This chapter follows a nanobody built against Toxin, a protein from Alishewanella; the chain shown may be one domain of it.

Target sequence: MSQTKSALYRVTPRAKEDLINIARYTEASWGRAQRNLYLKQLEQRFAWLAANPHLGKARPEIADGFYSFPQGQHIIFYLISGRCIDVIGVPHQEMDIDGYFKN

Starting nanobody sequence: QVQLQESGGGLVQAGGSLTLSCAVSGLDIEYNDMGWFRQAPGKEREFVAAIRGLSDSTYYTDSVKGRFTISRDNAKNTVFLQMNSLKPEDTAVYYCAAAERILGDGYGSEGYYDYWGQGTQVTVSS

Modelled complex:
Amino acid sequence: MSQTKSALYRVTPRAKEDLINIARYTEASWGRAQRNLYLKQLEQRFAWLAANPHLGKARPEIADGFYSFPQGQHIIFYLISGRCIDVIGVPHQEMDIDGYFKN
Amino acid sequence: QVQLQESGGGLVQAGGSLTLSCAVSGLDIEYNDMGWFRQAPGKEREFVAAIRGLSDSTYYTDSVKGRFTISRDNAKNTVFLQMNSLKPEDTAVYYCAAAERILGDGYGSEGYYDYWGQGTQVTVSS
């Protein structure tokens, strides 16, 4: 048995689409090296949130069980699901959050 | 449908080098995590290396760090494993693997990957 809690996270199909769009935008704007760095920082934050799921901001006004945490110019939205988190979206910080989730 | 085809295996003397290739069809490697695993005779298949979709972040099992390099060519939809300073302990069948997910936890485990190639034999003589 691991001496530390197994920190697991999953990336939903919607979050994958967000990440692909982020990768395209950041590469076009700042080049591949900056794209790779930014995406690595997001990956590290996902793992950190999986180990520290309650350090994000609860977002019950969106839906019960939703949490958010800012990273760079984006907001990571996730659900806590047993011993793991589901990363459900990574919208830009300036996006209309209500509109984003009503789709 | 997704297909993975490994090539580049063979017989090489200790200290030598080989480059393995994995040609992928049916899946865009730019947006999906890819890995290499190996299975020595009488042993369980073990993780060797992984490369992330999008970020190009790479990860290696400790015994190959500094000697092996995973890379990819998105235009050819092909993943590579450059193996330098080969040792007899590296003798194994090497498998390419692909996951439909990206940036997920567990890239070092077989269960993370959805598609597998047939394997290519690498034999390192002393």

Structures and changes in binding alike are computed predictions; nothing here was measured in the laboratory.

The starting nanobody is the first template. Relative to it, Leu54→Lys is predicted to weaken the association with the target by a large margin. Leu54, in CDR2, rests in the template against the target's Leu19, Ile20, Ala23 and Leu39, and its backbone hydrogen-bonds to Arg35. The model finds no reliable placement for Lys54, so its new contacts cannot be read. A charged side chain probably suits such a greasy setting poorly. The template stands.

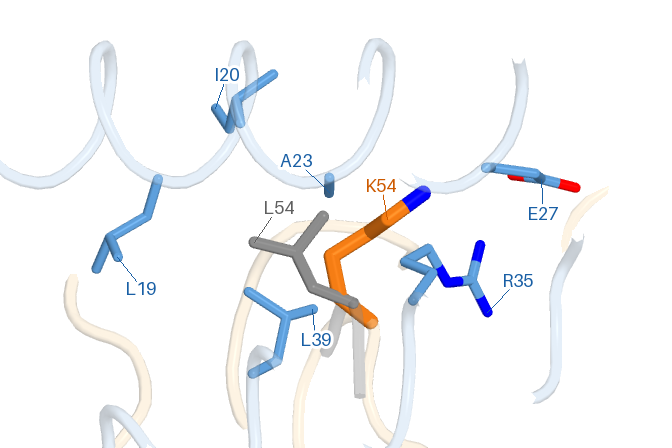
Close-up of Leu54→Lys, with the old side chain in gray, the new one in orange and the target's Leu19, Ile20, Ala23, Glu27, Arg35 and Leu39 in blue. The close-ups each come from a single predicted structure, whose polar contacts are dashed; some don't hold up in repeat predictions, and the text doesn't count them.

The predicted verdict on Asp105→Ile, in CDR3, is reduced binding. Isoleucine keeps the aspartate's packing against the target's Leu8 and Tyr9, so the local contact survives. The losses lie elsewhere in the binder: Asp56 gives up its salt bridges with the target's Arg32 and Arg35, and Tyr59 its hydrogen bond to Lys40. Those lost polar contacts may account for the result, though why a change at 105 disturbs them is unclear. Asp105 stays.

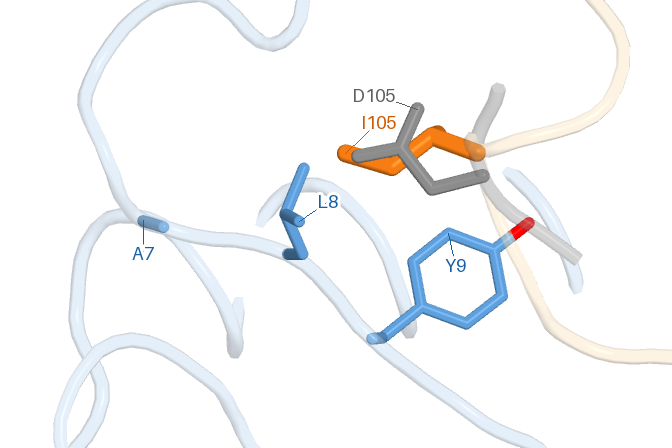
Close-up of Asp105→Ile beside the target's Ala7, Leu8 and Tyr9.

The sequence containing Arg52→Lys/Leu54→Glu/Asp105→Ser is expected to bind the target far more loosely. In the template, Arg52 forms a salt bridge with the target's Glu43, Leu54 fills the greasy site described above, and Asp105 packs on Leu8 and Tyr9. None of the three replacements can be placed with confidence. Glutamate, like lysine, would bring charge to the nonpolar surroundings of residue 54, a plausible cause, but the variant does not separate the three mutations. None is carried forward.

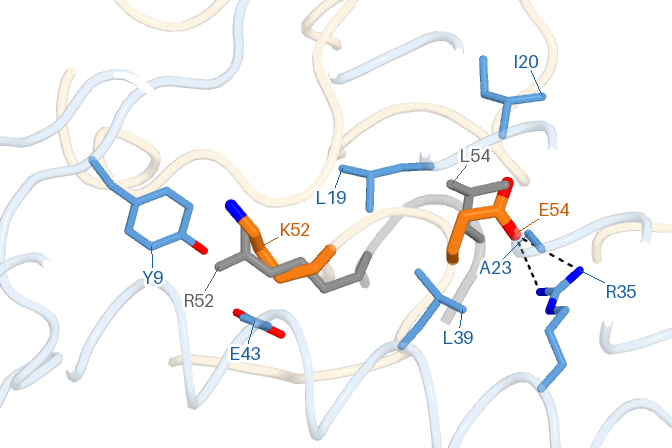
Close-up of Leu54→Glu and Arg52→Lys, with the target's Tyr9, Leu19, Ile20, Ala23, Arg35, Leu39 and Glu43.

The affinity of the Ser55→Ile/Asp56→Tyr variant probably sinks below that of the template. Both residues sit in CDR2. Ser55 packs on the target's Leu39 and hydrogen-bonds through its backbone to Asn36; Asp56 forms salt bridges with Arg32 and Arg35 and also contacts Asn36. The new side chains have no dependable position in the model. Tyrosine lacks the negative charge that aspartate offers the two arginines, which may matter, although the share of each mutation remains unknown. The template is unchanged.

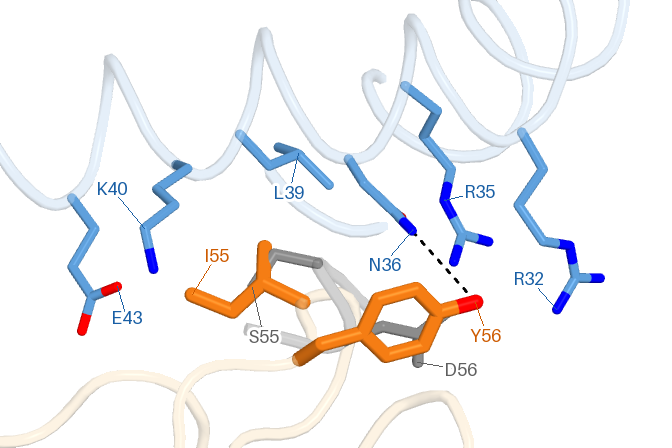
Close-up of Ser55→Ile and Asp56→Tyr, with the target's Arg32, Arg35, Asn36, Leu39, Lys40 and Glu43.

Relative to the template, Tyr31→Leu/Tyr59→Phe is predicted to weaken the association with the target. Tyr31, in CDR1, packs on the target's Ile20 and hydrogen-bonds to Lys16 through its backbone and to Arg24. Leu31 keeps only the packing. Tyr59, in CDR2, hydrogen-bonds to Lys40 and Glu43, whereas Phe59 makes no lasting contact. Both replacements lack a hydroxyl group, so the loss of polar contacts is a reasonable explanation, one that a new contact between the binder's Arg52 and Glu43 does not offset. Both tyrosines remain.

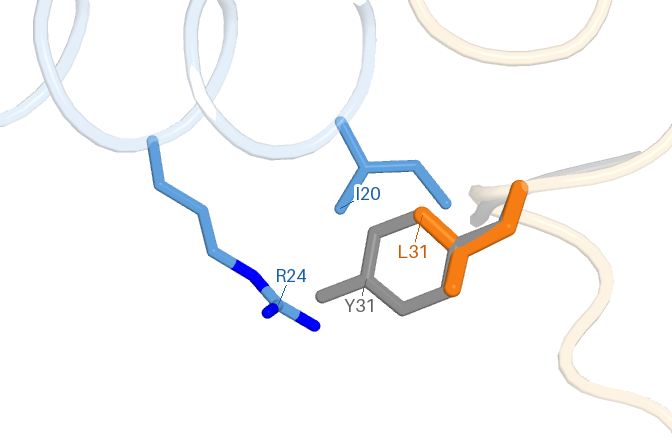
Close-up of Tyr31→Leu, with the target's Ile20 and Arg24.

The predicted verdict on Ser55→Pro/Ile102→Val is essentially unchanged binding. Pro55 packs on the target's Asn36 instead of Leu39 and loses the backbone hydrogen bond to Asn36. Val102, in CDR3, still packs on Lys16 but no longer on Leu19. The binder's Leu103 gains packing on Phe46, while Glu30 loses its salt bridge with Arg35 and Tyr31 its hydrogen bond to Arg24. Valine is a smaller greasy residue than isoleucine, which may explain its shorter reach. The contacts lost outnumber those gained, so they do not explain the level result. The pair is not adopted.

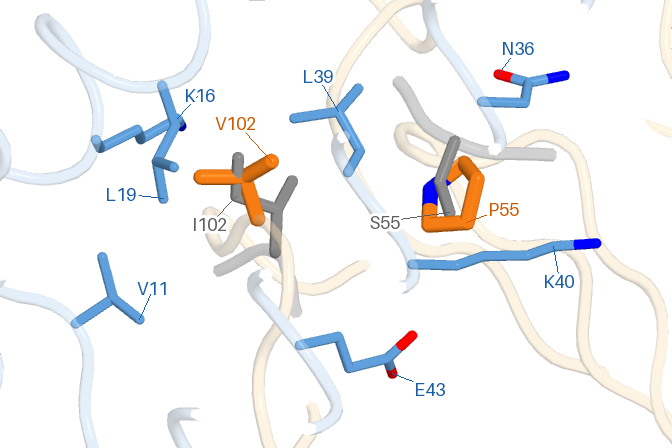
Close-up of Ser55→Pro and Ile102→Val, with the target's Val11, Lys16, Leu19, Asn36, Leu39, Lys40 and Glu43.

The sequence containing Glu30→Gly is expected to bind the target far more loosely. Glu30, in CDR1, forms a salt bridge with the target's Arg35, despite lying near the like-charged Glu27. Glycine has no side chain with which to replace that bridge, and the model gives no trustworthy pose for it. As this is a single mutation, the predicted loss belongs to position 30, and the missing negative charge is the likeliest reason. Glu30 is retained.

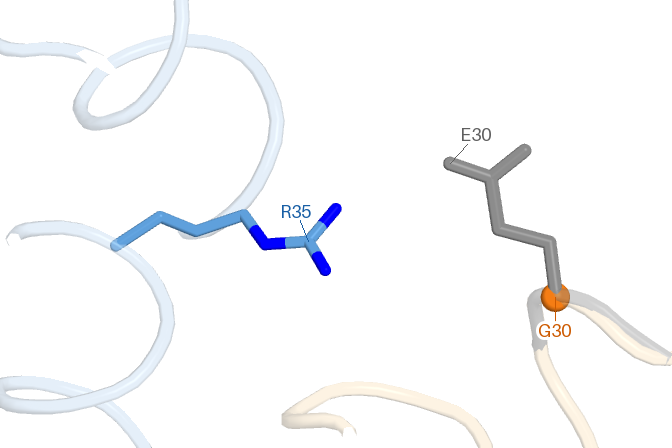
Close-up of Glu30→Gly, the variant laid onto the earlier design's pose, with the target's Arg35.

The affinity of the Tyr31→Lys/Leu54→Ile/Ser55→Lys variant probably sinks far below that of the template. Tyr31 lies by the target's Lys16, Ile20 and Arg24, Leu54 in its greasy site, and Ser55 by Asn36 and Leu39. No replacement is placed reliably. Two added lysines would face a surface already rich in positive charge, so repulsion is a fair suspicion. Isoleucine is as greasy as leucine, and its own effect cannot be judged here. The template is kept.

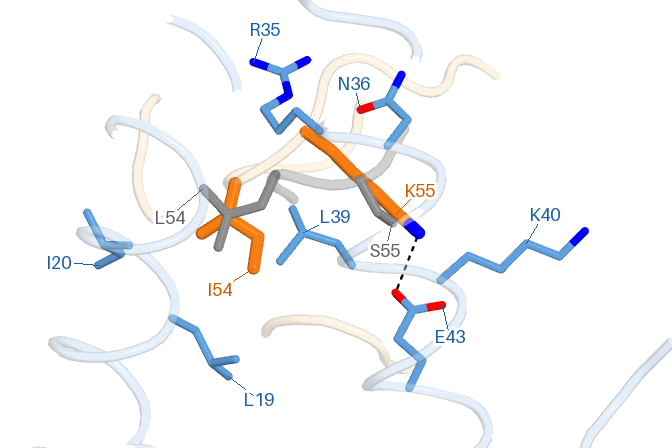
Close-up of Leu54→Ile and Ser55→Lys, with the target's Leu19, Ile20, Arg35, Asn36, Leu39, Lys40 and Glu43.

Relative to the template, Gly106→Leu is predicted to strengthen the association with the target by a large margin. Gly106, in CDR3, makes no lasting contact; Leu106 packs on the target's Leu8. Elsewhere, the backbones of Glu30 and Gly53 gain hydrogen bonds to Arg35, and Tyr31 packs on Arg24, while Arg52 loses its salt bridge with Glu43 and Asp56 its bridge with Arg35. The gain probably reflects a greasy side chain meeting a greasy partner where there was none. Leu106 is carried forward in the new template.

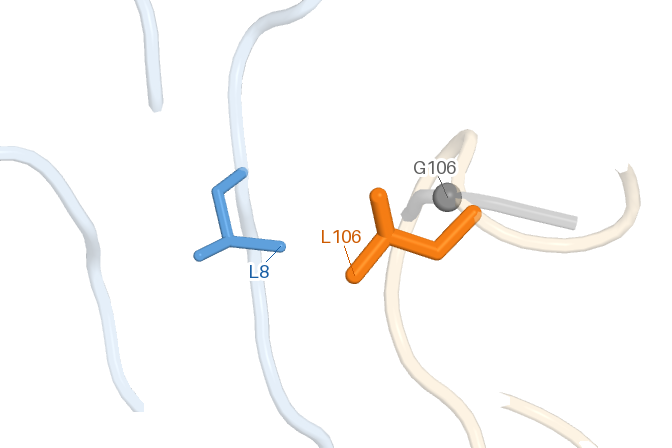
Close-up of Gly106→Leu, with the target's Leu8.

The predicted verdict on Tyr59→Thr/Leu103→Tyr is essentially unchanged binding. In the new template Tyr59 has no steady contact with the target, and Thr59 has none either. Leu103 packs on the target's Arg10; Tyr103 does the same and adds Met1. Arg52 regains contact with Glu43, while Glu30 loses its backbone hydrogen bond to Arg35. These small exchanges may simply cancel. The template keeps Tyr59 and Leu103.

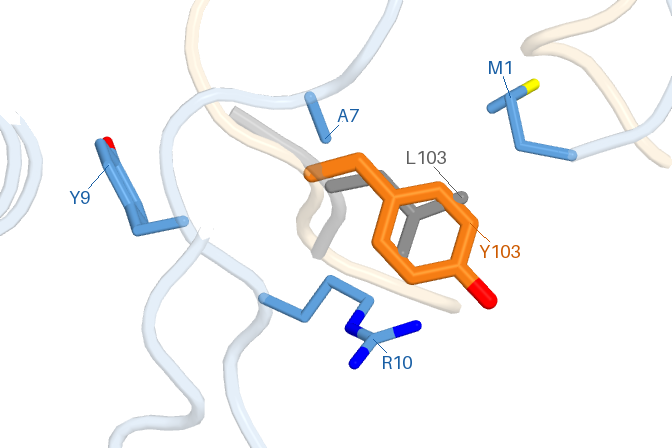
Close-up of Leu103→Tyr, with the target's Met1, Ala7, Tyr9 and Arg10.

The sequence containing Leu54→Gln/Ser57→Thr is expected to bind the target far more loosely. Leu54 still packs on the target's Leu19, Ile20 and Leu39 in this template, whereas Ser57 only grazes Lys40 and Glu43. Neither new residue has a reliable pose. Glutamine is uncharged but polar, so polarity alone may be unwelcome at position 54, although Ser57→Thr was not tested separately. Neither mutation is kept.

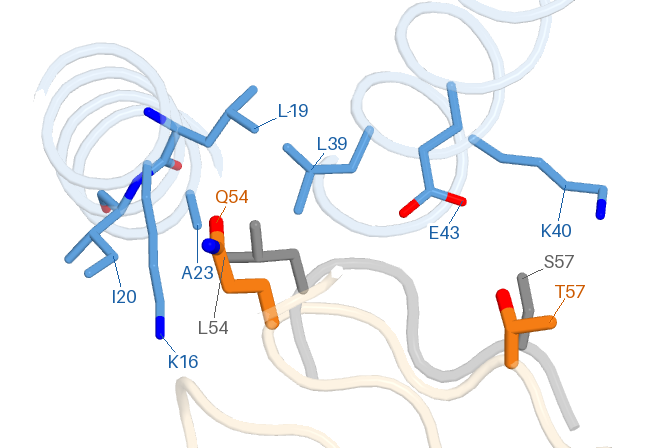
Close-up of Leu54→Gln and Ser57→Thr, with the target's Lys16, Leu19, Ile20, Ala23, Leu39, Lys40 and Glu43.

The affinity of the Arg52→Gly/Ser55→Thr/Ile102→Ala variant probably sinks far below that of the template. Arg52 touches the target's Tyr9 and Glu43 only lightly, and Gly52 not at all. Thr55 keeps serine's packing on Leu39 and Lys40 but loses its hydrogen bond to Glu43. Ala102 still packs on Val11, but not on Lys16, and the backbone pairing with Val11 disappears. The whole binder also shifts. Alanine's smaller greasy surface may contribute, but the three effects cannot be separated. The template stands.

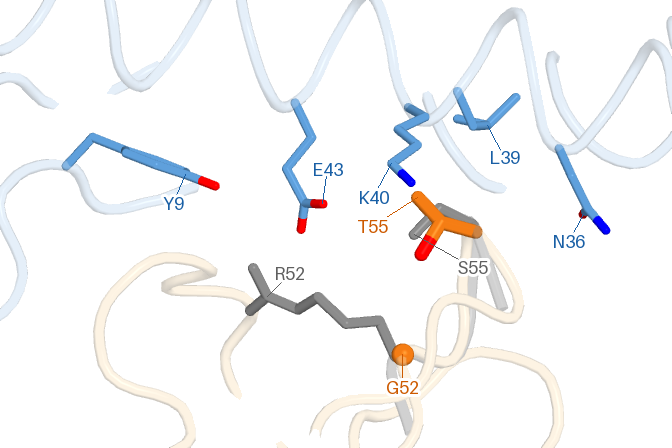
Close-up of Ser55→Thr and Arg52→Gly, with the target's Tyr9, Asn36, Leu39, Lys40 and Glu43.

Relative to the template, Tyr31→Glu/Glu100→Gln/Ile102→Gln is predicted to weaken the association with the target. Glu31 keeps packing on the target's Ile20 and gains a salt bridge with Arg24, and Gln100 retains its backbone hydrogen bond to Lys16. Gln102, however, loses the packing and backbone pairing with Val11 and merely grazes Lys16. Backbone hydrogen bonds from Glu30, Gly53 and Gly104 are lost too. A polar residue in place of greasy Ile102 is one possible cause, not an isolated one. None of the three is retained.

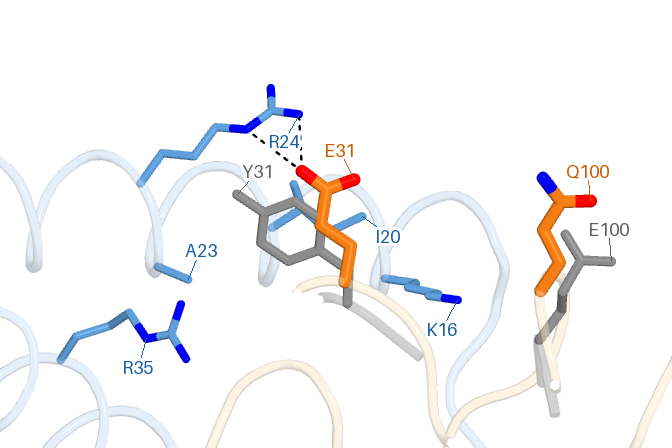
Close-up of Tyr31→Glu and Glu100→Gln, with the target's Lys16, Ile20, Ala23, Arg24 and Arg35.

The predicted verdict on Gly53→Leu, in CDR2, is reduced binding. Gly53 offers a backbone hydrogen bond to the target's Arg35; Leu53 loses it and only brushes Lys16. Asp56 also loses its contacts with Asn36, and Glu30 its backbone hydrogen bond to Arg35, while Tyr31 gains one to Lys16. The leucine seems to find too little greasy contact to repay these losses. Gly53 stays.

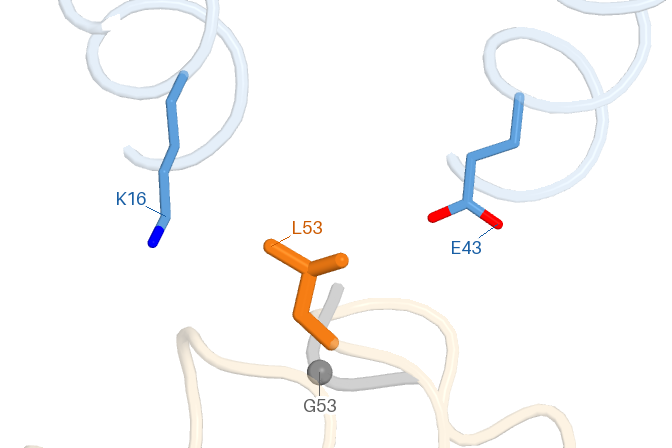
Close-up of Gly53→Leu, with the target's Lys16 and Glu43.

The sequence containing Asp56→Glu/Leu103→Arg is expected to bind the target more tightly. Glu56 reproduces aspartate's contacts: the salt bridge with the target's Arg32 and the hydrogen bond to and packing on Asn36. Arg103 packs on Arg10, as Leu103 did. The acidic charge at 56 is preserved, but the contacts do not show where the gain arises. Both mutations enter the template.

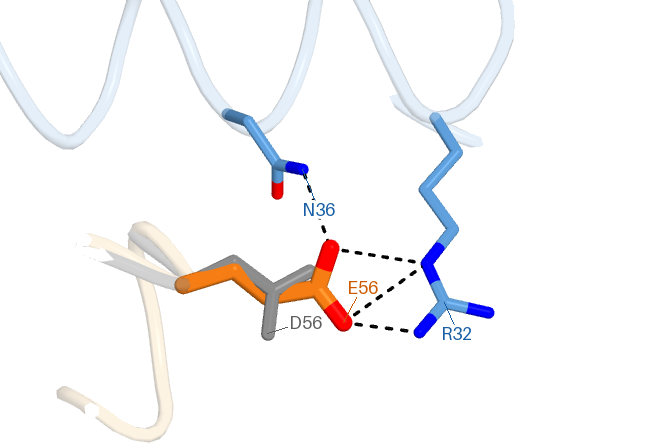
Close-up of Asp56→Glu, with the target's Arg32 and Asn36.

The affinity of the Arg103→Leu variant probably sinks below that of the template. This restores the earlier leucine while leaving Glu56 in place, so it isolates position 103: with Glu56 present, arginine is favored. Both side chains pack on the target's Arg10, and arginine's charge beside another arginine offers no obvious advantage. The contacts leave the preference unexplained. Arg103 remains.

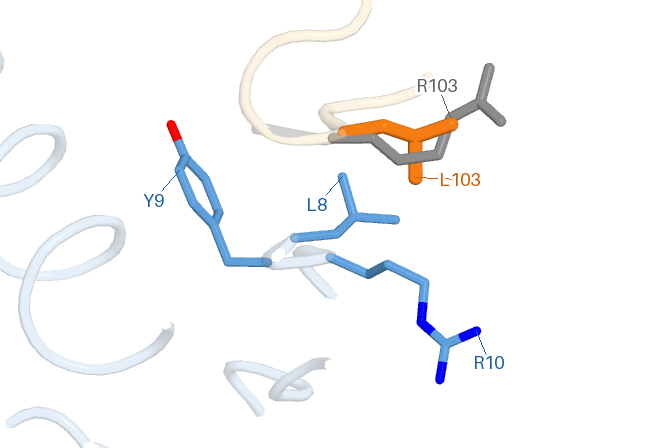
Close-up of Arg103→Leu, with the target's Leu8, Tyr9 and Arg10.

Relative to the template, Ser55→Thr is predicted to leave the association with the target essentially unaltered. Thr55 retains packing on the target's Leu39 and Lys40 but loses the hydrogen bond to Glu43. Arg52 gains a salt bridge with that same glutamate, while Glu30 loses its backbone hydrogen bond to Arg35. Gains and losses may balance, as serine and threonine are both small and carry a hydroxyl. Ser55 is kept.

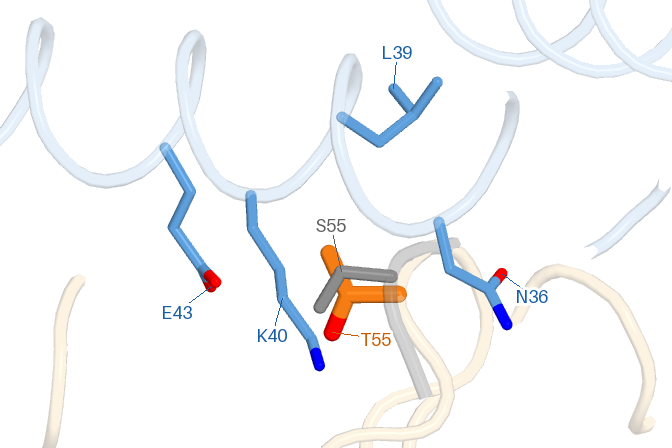
Close-up of Ser55→Thr, with the target's Asn36, Leu39, Lys40 and Glu43.

The predicted verdict on Gly53→Trp/Ser55→Thr/Asp105→Pro is improved binding. Trp53 packs on the target's Lys16, Leu19 and Ile20 and keeps the backbone hydrogen bond to Arg35. Thr55 packs on Lys40, and Pro105 on Leu8, where Asp105 had no steady contact. Arg52 also bridges Glu43, and Glu30 exchanges Arg35 for Arg32. Tryptophan's broad aromatic surface may help, but its share cannot be separated from proline's; threonine alone made little difference. All three mutations are adopted.

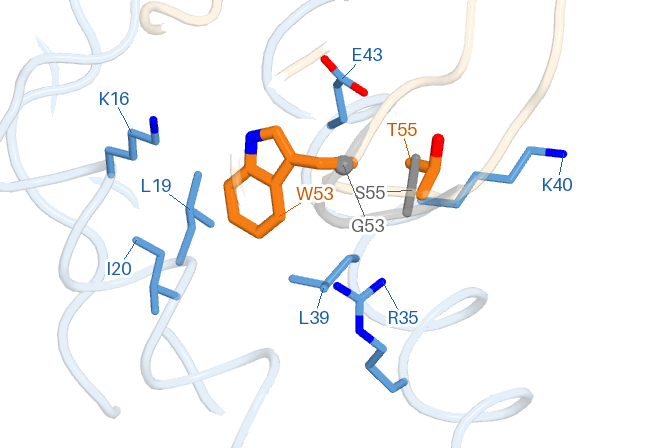
Close-up of Ser55→Thr and Gly53→Trp, with the target's Lys16, Leu19, Ile20, Arg35, Leu39, Lys40 and Glu43.

This last variant is the best design overall, with predicted binding far stronger than that of the starting nanobody.

Final nanobody sequence: QVQLQESGGGLVQAGGSLTLSCAVSGLDIEYNDMGWFRQAPGKEREFVAAIRWLTESTYYTDSVKGRFTISRDNAKNTVFLQMNSLKPEDTAVYYCAAAERIRGPLYGSEGYYDYWGQGTQVTVSS

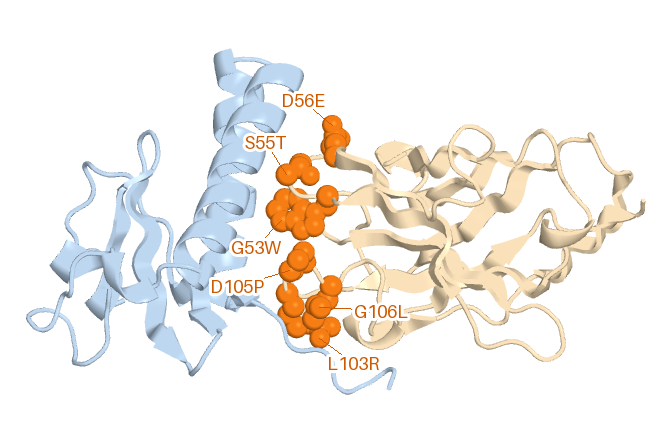
The whole final complex, with the target in pale blue, the binder in pale orange and the side chains that differ from the start as orange spheres.

Taken together, the predictions favor a binder that joins greasy contacts to well-placed negative charge. Position 54 calls for leucine: lysine alone is strongly disfavored, and the variants with glutamate, glutamine or isoleucine there also fall far behind, though in company with other mutations. Leucine at 106 is favored beside the target's Lys5–Leu8 stretch. At 102 a greasy residue seems prudent, since valine is tolerated alongside Pro55, while alanine and glutamine appear only in weaker combinations.

The target's Arg32 and Arg35 favor acidic partners. Glu30 should be kept, and position 56 suits aspartate or glutamate. Tyr31 is best retained, as every combination replacing it is predicted to be weaker. Arg52 can pair with Glu43, though that contact comes and goes. Arginine is preferred to leucine at 103 for reasons the contacts do not reveal.

Position 53 works with glycine or, within the final combination, tryptophan, but not with leucine; position 105 accepts proline in that same combination, whereas isoleucine was unfavorable in the starting design. Position 55 tolerates threonine. What to avoid is polarity or charge at 54, loss of the acid at 30, and, more tentatively, new lysines facing the target's basic surface.